Scientist: The site includes the target's very first residue, a methionine beside a short strand and several acidic loops. The target is a bL25 beta domain-containing protein of the large ribosomal subunit, from Pirellulaceae, and the binder is an antibody Fv, numbered sequentially along each chain.

Target: MIEKELPIKVTFGGSKKPKRYNQHIKRVRVYGHPDEFPEQLELDAAEIFDGGVLTIDDLPLPEDFEVVDRRDRDPIITVEKQKKEKRGSRDHYDD

Starting design: VH: EVQLVESGGGLVQPGGSLRLSCATSGYDDGSTFMHWMRQAPGKGLEWVAGIVVLSEKISYADSVKGRFTISVDKSKNTLYLQMNSLRAEDTAVYYCARHEVIENGIVISAFGVWGQGTLVTVSS VL: DIQMTQSPSSLSASVGDRVTITCRASQDLRNELNWYQQKPGKAPKLLIYYTSNLQSGVPSRFSGSGSGTDYTLTISSLQPEDFATYYCQQLNPRSSTFGAGTKVEIK

Modelled complex:
């Protein structure tokens, strides 16, 4: 096994992004088998689209891989909680 | 060059306690994984405990769980092994070690740096 | 727990001999196997990591091979400084197991 730094790519499960979010951790050091290293760790944040936090525990690591430079509870991304408007009134953001 | 130096060994009665230290000297960075091993007189090597320094994840051999505590003081670059409820079978030379770092700063799954050891004798 | 069976437990050999030491694991190690040399009164020294990679400063007469559960350390031409005890080791992030050791003695 070797240790290697990998970027974290966050997605939200569609084309829209939350209005306010902060990615606190963009790269992690990971220990694992050389043959199984991905180019990046892809973290699906769709479940927190309307507010919440994902931590190191939520990373989709290959079997027997371990994050070595962070604690399991360290936050990766925070999405600020937002109130939803009633049906028929929506904020839309164009790209 | 990095060096590891164990200390704190000695003679202790069964049921007693002892704290071992492993100080890093020389180049003081790059130690992600730290481990304790032991070797009873005339016997083979036995892994005792390990810690991932930055994530603070800890593992123990079954033979020492509940009696030994591994810890690290990052500000002093010092690894500790607190040994409680000592038994005659804990008599050994205790070594600390860290994973080897090879070219390009890659950390590998092998013990490349060892201390010289500290003797613990548990005897009435 | 992974069990490691190292053989032989000891051997006697002459300078210039080819020496072969084997290590068997109770399960597939995925080549995560290391070899160490230890001389009396000294800490172990890493020889080979990840089955076959030679540690910096280790003479090329040392080599490692194997896969799955079966691994081998070979000394192609034994030298006087090679009389020592050799250990295989399995190491993963959560635990480690050493073989019982092979003592190589002068004939």
């Amino acid at each position: 096994m070797i240790e290697k730094e990998l970027p974290i790519k966050v997605t939200f499960g569609g084309s829209k992004k939350p209005k306010r979010y902060n990615q606190h951790i963009k790269r992690v050091r990971v220990y694992g088998h050389p043959d199984e290293f991905p180019e990046q760790l892809e973290l699906d944040a769709a479940e927190i689209f309307d507010g919440g936090v994902l931590t190191i525990d939520d990373l989709p690591l290959p079997e027997d891989f371990e994050v070595v430079d962070r604690r399991d509870r360290d936050p990766i991304i925070t999405v600020e909680k937002q109130k939803k408007e009633k049906r028929g009134s929506r904020d839309h953001y164009d790209d | 060059e990095v060096q590891l130096v164990e200390s704190g060994g000695g003679l202790v009665q069964p049921g007693g306690s002892l704290r071992l230290s492993c100080a890093t000297s020389g180049y003081d960075d790059g130690s992600t994984f730290m481990h304790w091993m032991r070797q009873a007189p005339g016997k083979g090597l036995e892994w005792v405990a390990g810690i991932v320094v930055l994530s603070e994840k800890i593992s123990y051999a079954d033979s020492v769980k509940g009696r030994f505590t591994i810890s690290v003081d990052k500000s002093k670059n010092t690894l500790y092994l607190q040994m409680n409820s000592l038994r005659a079978e804990d008599t050994a030379v205790y070594y600390c070690a860290r994973h080897e770092v090879i070219e390009n700063g890659i950390v590998i799954s092998a013990f490349g740096v060892w201390g010289q050891g500290t003797l613990v004798t548990v005897s009435s | 727990d992974i069990q490691m069976t190292q053989s032989p437990s000891s051997l006697s050999a002459s300078v210039g001999d080819r020496v072969t030491i084997t290590c068997r694991a109770s399960q597939d190690l995925r080549n995560e196997l290391n070899w160490y040399q230890q001389k009396p009164g000294k800490a172990p020294k890493l020889l080979i990591y990840y089955t076959s990679n030679l540690q910096s400063g280790v003479p090329s007469r040392f080599s490692g091979s194997g896969s799955g559960t079966d691994y081998t350390l070979t000394i192609s031409s034994l030298q006087p400084e090679d009389f020592a005890t050799y250990y295989c080791q399995q190491l993963n992030p959560r635990s480690s197991t050493f073989g019982a050791g092979t003592k190589v003695e002068i004939k």

What is the evidence here?

Colleague: All structures are computed, and every verdict on binding comes from a predicted score for the interface, not a measurement. Each mutant is built on the best design so far, the incumbent, and compared with it.

Scientist: What does heavy-chain S to W at position 55 do?

Colleague: Predicted affinity falls sharply. This CDR-H2 serine grazes the target's E66, V67, V68, R70 and R71. The mutant has no reliable pose, so I can only infer that tryptophan is too bulky there.

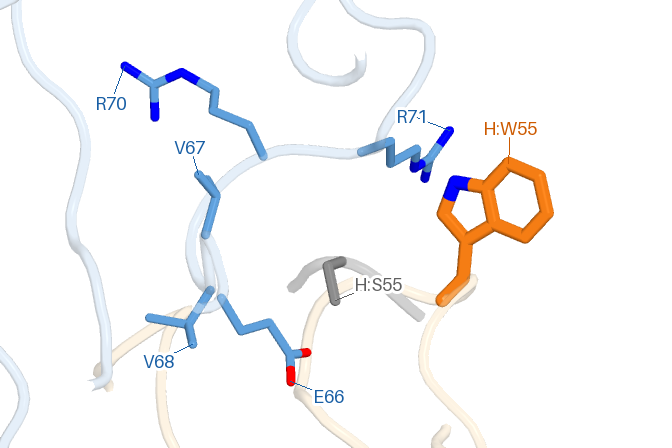
Heavy-chain S to W at position 55, overlaid on the earlier pose near target E66 to V68, R70 and R71, with the old side chain gray, the new orange and target residues blue. In every panel, a dashed line is a polar contact in that particular model; the text goes by what most predictions agree on, which may be fewer bonds.

Scientist: Take heavy-chain T to Y at position 32, L to Y at 54, S to D at 55 and S to W at 109.

Colleague: That mutant is inferior by the score. In the incumbent, T32 hydrogen-bonds to target E3, L54 rests on target D69, and S109 bonds to target M1 and Y31. Larger side chains may crowd these contacts, but the pose is uncertain and no edit can be singled out.

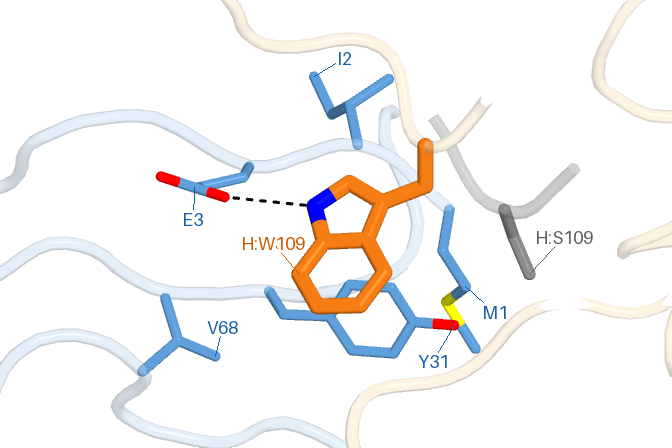
Heavy-chain S to W at position 109, with target M1, I2, E3, Y31 and V68.

Scientist: And heavy-chain S to Q at position 55?

Colleague: It is predicted to be harmful, though less so than tryptophan. No dependable pose emerges. Glutamine is polar like serine but longer, which suggests limited room beside target V68.

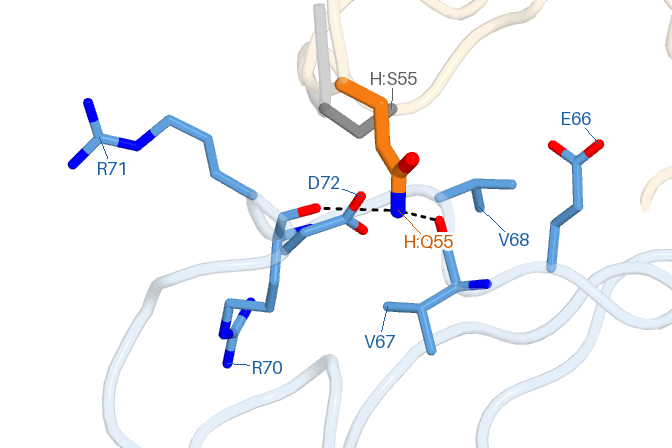
Heavy-chain S to Q at position 55, with target E66 to V68 and R70 to D72.

Scientist: How about heavy-chain L to S at position 54?

Colleague: Predicted affinity decreases steeply. Leucine lies against target D69, and serine may give up that contact with nothing in return, though the mutant cannot be placed with confidence.

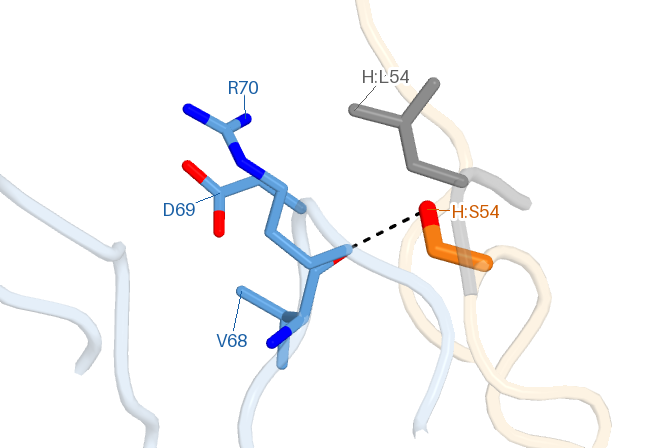
Heavy-chain L to S at position 54, with target V68, D69 and R70.

Scientist: Consider heavy-chain G to D at position 105, I to E at 108 and S to F at 109, with light-chain Y to H at 50.

Colleague: Together they are predicted to be harmful, and the pose is unresolved. G105, I108 and Y50 only brush the target, whereas S109 pairs its backbone with target M1. Phenylalanine might disturb that pairing, but the other edits could equally be responsible.

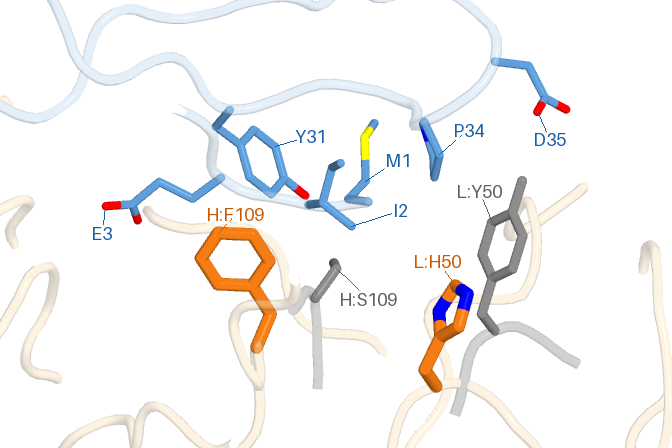
Heavy-chain S to F at position 109 and light-chain Y to H at 50, with target M1 to E3, Y31, P34 and D35.

Scientist: What about heavy-chain I to T at position 106?

Colleague: The edit is predicted to be harmless, with no gain to carry forward. Both residues sit against target I2. Threonine is also beta-branched, which apparently suffices for this CDR-H3 contact.

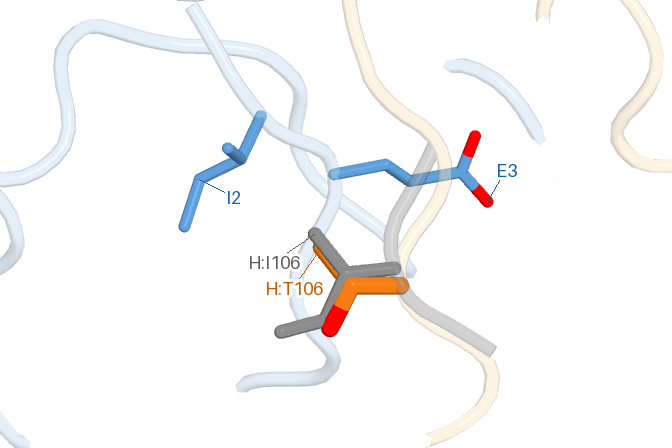
Heavy-chain I to T at position 106, with target I2 and E3.

Scientist: Now heavy-chain S to G at position 31, V to R at 107 and I to D at 108, with light-chain E to K at 32?

Colleague: Predicted affinity rises, and this mutant becomes the incumbent. Heavy-chain R107 makes a salt bridge to target E3 in place of valine's backbone bond, despite lying near target R29, also positive. Light-chain K32 loses glutamate's hydrogen bond to the target's M1 backbone but forms a salt bridge with D64. Heavy-chain G31 and D108 make only glancing contact. Better charge matching is a plausible cause, though the edits arrive together.

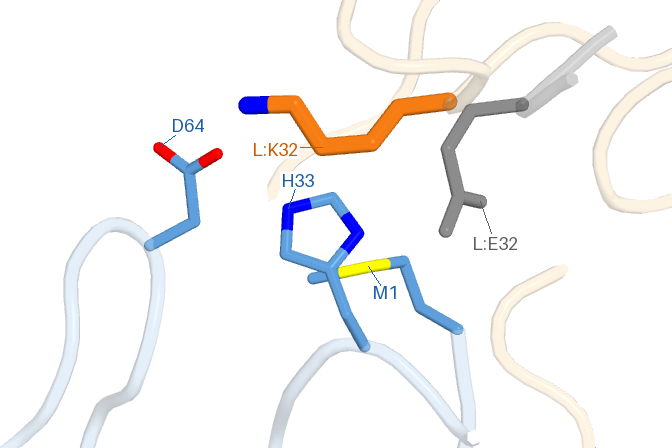
Light-chain E to K at position 32, with target M1, H33 and D64.

Scientist: Take heavy-chain G to E at position 105 and R to L at 107, with light-chain R to K at 30 and L to P at 91.

Colleague: This one is far inferior by the score, with no trustworthy pose. Leucine cannot keep the salt bridge to target E3. Lysine may not reproduce light-chain R30's network with target H33, E36, E63 and D64, and proline could distort CDR-L3. The causes can't be separated.

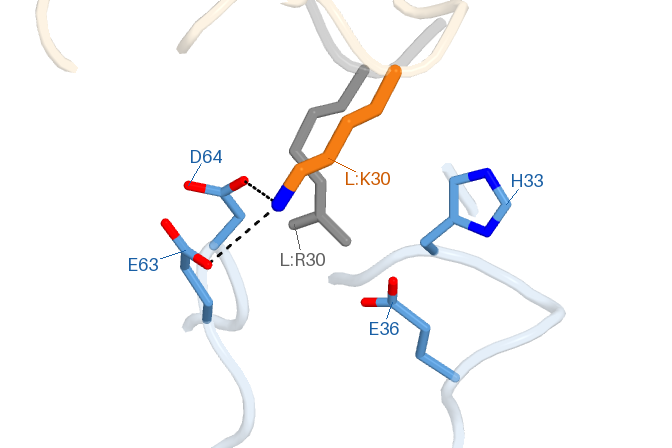
Light-chain R to K at position 30, with target H33, E36, E63 and D64.

Scientist: What happens with heavy-chain L to G at position 54?

Colleague: Predicted affinity increases, making this the incumbent. The contact with target D69 gives way to a backbone-to-backbone hydrogen bond with V68. Heavy-chain T32 also settles against target E3 and V68, although heavy-chain K57 loses a salt bridge to E66. Since serine fares badly here, I suspect glycine's backbone freedom matters more than smallness alone.

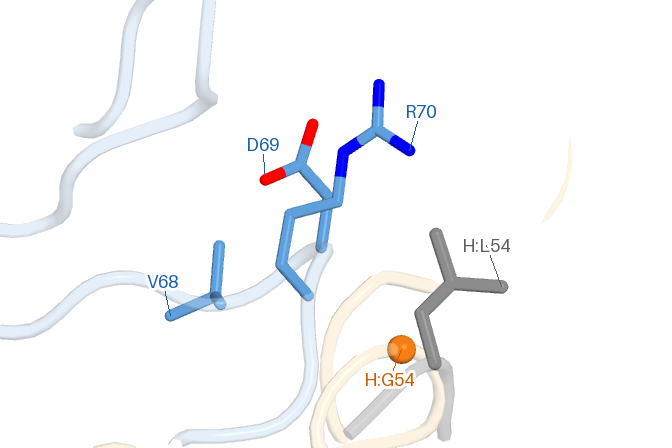
Heavy-chain L to G at position 54, with target V68, D69 and R70.

Scientist: And heavy-chain H to R at position 99?

Colleague: Predicted affinity holds about level, so the incumbent stays. Histidine hardly reaches target E3, while arginine forms a salt bridge with it. However, heavy-chain T32 loses its contacts with E3 and V68, which may cancel the gain.

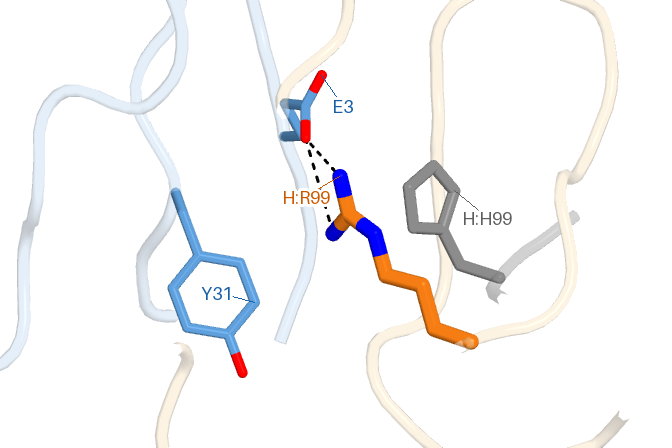
Heavy-chain H to R at position 99, with target E3 and Y31.

Scientist: What about light-chain K to E at position 32, restoring the starting residue?

Colleague: Predicted affinity falls a long way. Glutamate regains the hydrogen bond to target M1 but loses H33 and the salt bridge to D64. Heavy-chain S109 also loses its backbone pairing with M1. This edit stands alone, so it supports lysine here, probably because the neighboring target loop is acidic.

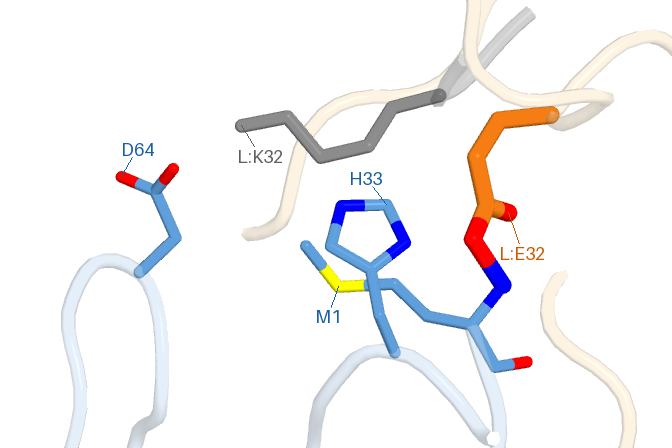
Light-chain K to E at position 32, with target M1, H33 and D64.

Scientist: Consider heavy-chain T to S at position 32 and R to D at 107, with light-chain R to D at 30 and R to L at 94.

Colleague: The combination is predicted to be very harmful, and its pose is uncertain. The replaced arginines all form salt bridges: R107 with target E3, R30 with E36, E63 and D64, and R94 with E66. Aspartates facing acids would probably be repelled, though no edit is isolated.

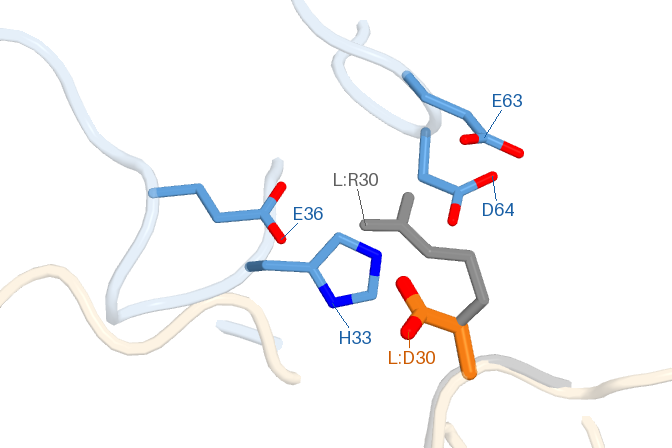
Light-chain R to D at position 30, overlaid on the earlier pose, with target H33, E36, E63 and D64.

Scientist: How about heavy-chain S to F at position 55 and G to A at 105, with light-chain K to N at 32 and L to S at 91?

Colleague: Predicted affinity decreases greatly, and no firm pose remains. In the incumbent, heavy-chain S55 and G105 hydrogen-bond through their backbones to target V68 and R29, respectively. Added bulk could upset either, and asparagine lacks the charge to pair with target D64. Any of these may contribute.

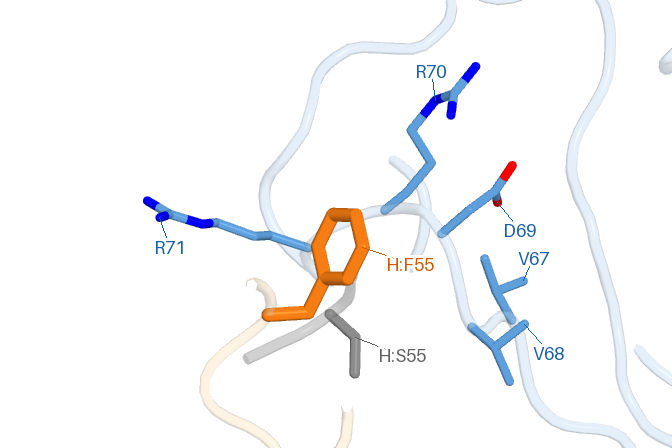
Heavy-chain S to F at position 55, with target V67 to R71.

Scientist: Now heavy-chain S to E at position 55, K to V at 57, R to Y at 107 and S to V at 109?

Colleague: By the score it is much inferior. It removes the charges that pair with target D72 and E3, and enlarges the serines whose backbones meet V68 and M1. Lacking a credible pose, I can't apportion the loss.

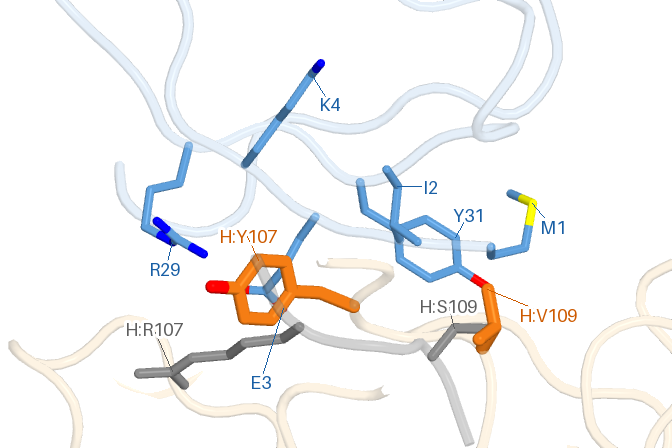
Heavy-chain R to Y at position 107 and S to V at 109, overlaid on the earlier pose, with target M1 to K4, R29 and Y31.

Scientist: What does light-chain P to Y at position 93 do?

Colleague: It is predicted to be strongly harmful. Yet tyrosine keeps proline's contacts with target Y31 and E66 and adds a hydrogen bond to E66, which heavy-chain K57 also reaches again. The contacts don't explain the drop; perhaps proline's rigidity shapes CDR-L3.

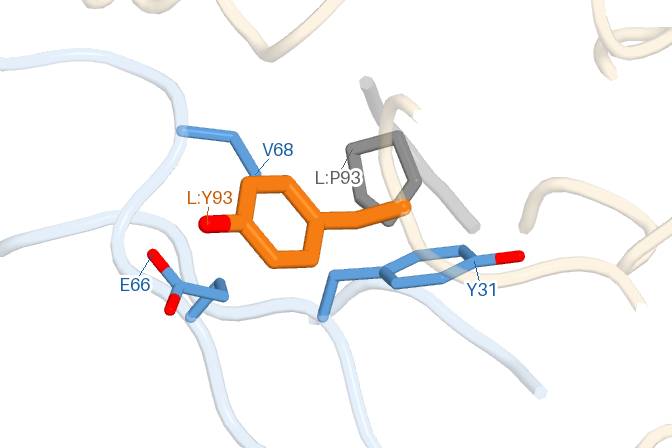
Light-chain P to Y at position 93, with target Y31, E66 and V68.

Scientist: And heavy-chain G to Y at position 54?

Colleague: Predicted affinity falls heavily. Glycine's backbone bonds to target V68, while the tyrosine mutant finds no convincing pose. As with leucine and serine, a side chain seems to hinder that close approach.

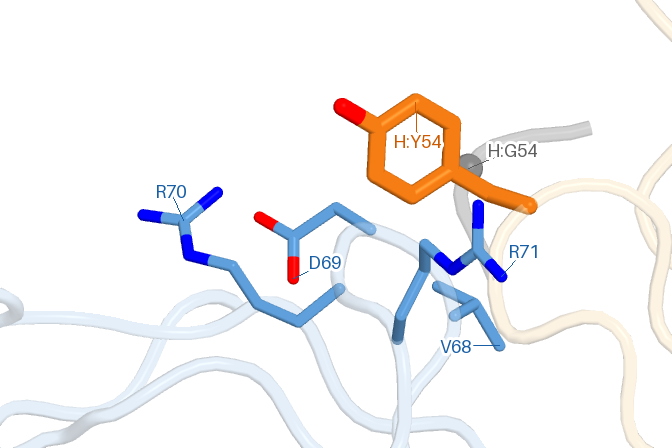
Heavy-chain G to Y at position 54, with target V68 to R71.

Scientist: What about light-chain R to S at position 94?

Colleague: The mutant is superior by the score and becomes the incumbent. Arginine's salt bridge to target E66 disappears, and serine makes no lasting contact. Heavy-chain K57 pairs with E66 instead, and light-chain R30 settles against target D64. That rearrangement may help, but the K57 bridge also appears with tyrosine at light-chain 93, so it is no guarantee.

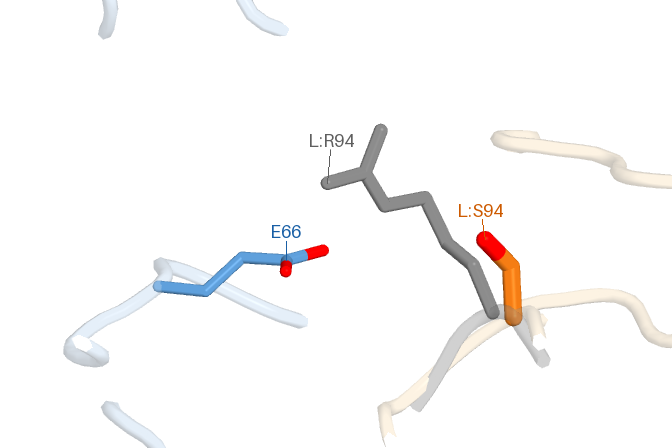
Light-chain R to S at position 94, with target E66.

Scientist: And light-chain R to V at position 30?

Colleague: Predicted affinity decreases drastically, and the pose becomes unreliable. Arginine hydrogen-bonds to target H33 and the E63 backbone, and forms salt bridges with E36, E63 and D64. Short, nonpolar valine can do none of this, the likely reason for the loss.

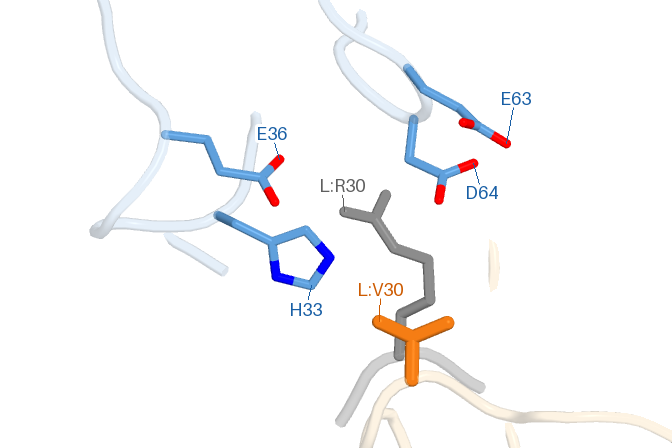
Light-chain R to V at position 30, with target H33, E36, E63 and D64.

Scientist: Which design comes out best overall?

Colleague: The one carrying heavy-chain G31, G54, R107 and D108 with light-chain K32 and S94. It is far superior to the start by the score, with a confidently predicted interface.

Final design: VH: EVQLVESGGGLVQPGGSLRLSCATSGYDDGGTFMHWMRQAPGKGLEWVAGIVVGSEKISYADSVKGRFTISVDKSKNTLYLQMNSLRAEDTAVYYCARHEVIENGIRDSAFGVWGQGTLVTVSS VL: DIQMTQSPSSLSASVGDRVTITCRASQDLRNKLNWYQQKPGKAPKLLIYYTSNLQSGVPSRFSGSGSGTDYTLTISSLQPEDFATYYCQQLNPSSSTFGAGTKVEIK

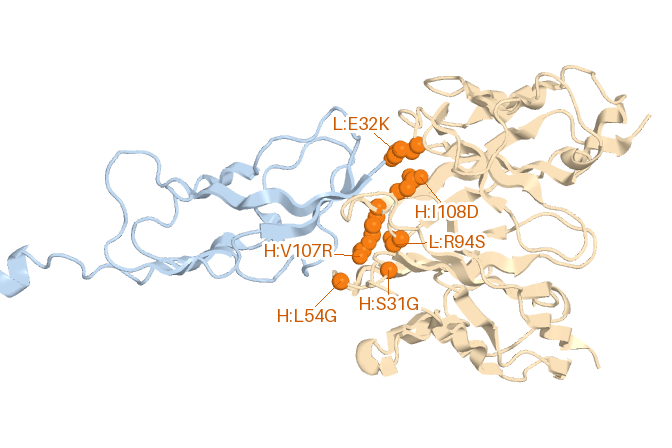
The whole final complex, with the target pale blue, the binder pale orange and side chains differing from the start as orange spheres.

Scientist: So what does this target want?

Colleague: The predictions favor positive side chains facing its acids. Light-chain R30 and K32 have the clearest support, serving the patch of target E36, E63 and D64. Heavy-chain R107 meets E3 and K57 meets E66 and D72, though neither is tested alone.

They also favor close backbone contact: glycine at heavy-chain 54 and serine at 55 beside target V68, and the CDR-H3 backbone at 107 and 109 along E3 and M1. Heavy-chain F33 and light-chain P93 cover target Y31, while heavy-chain 106 accepts isoleucine or threonine against I2.

They disfavor bulk at heavy-chain 54 and 55, tyrosine at light-chain 93, and losing the positive charge at light-chain 30 or 32. Not every salt bridge pays: arginine at heavy-chain 99 brings no predicted gain, and light-chain 94 scores better as serine.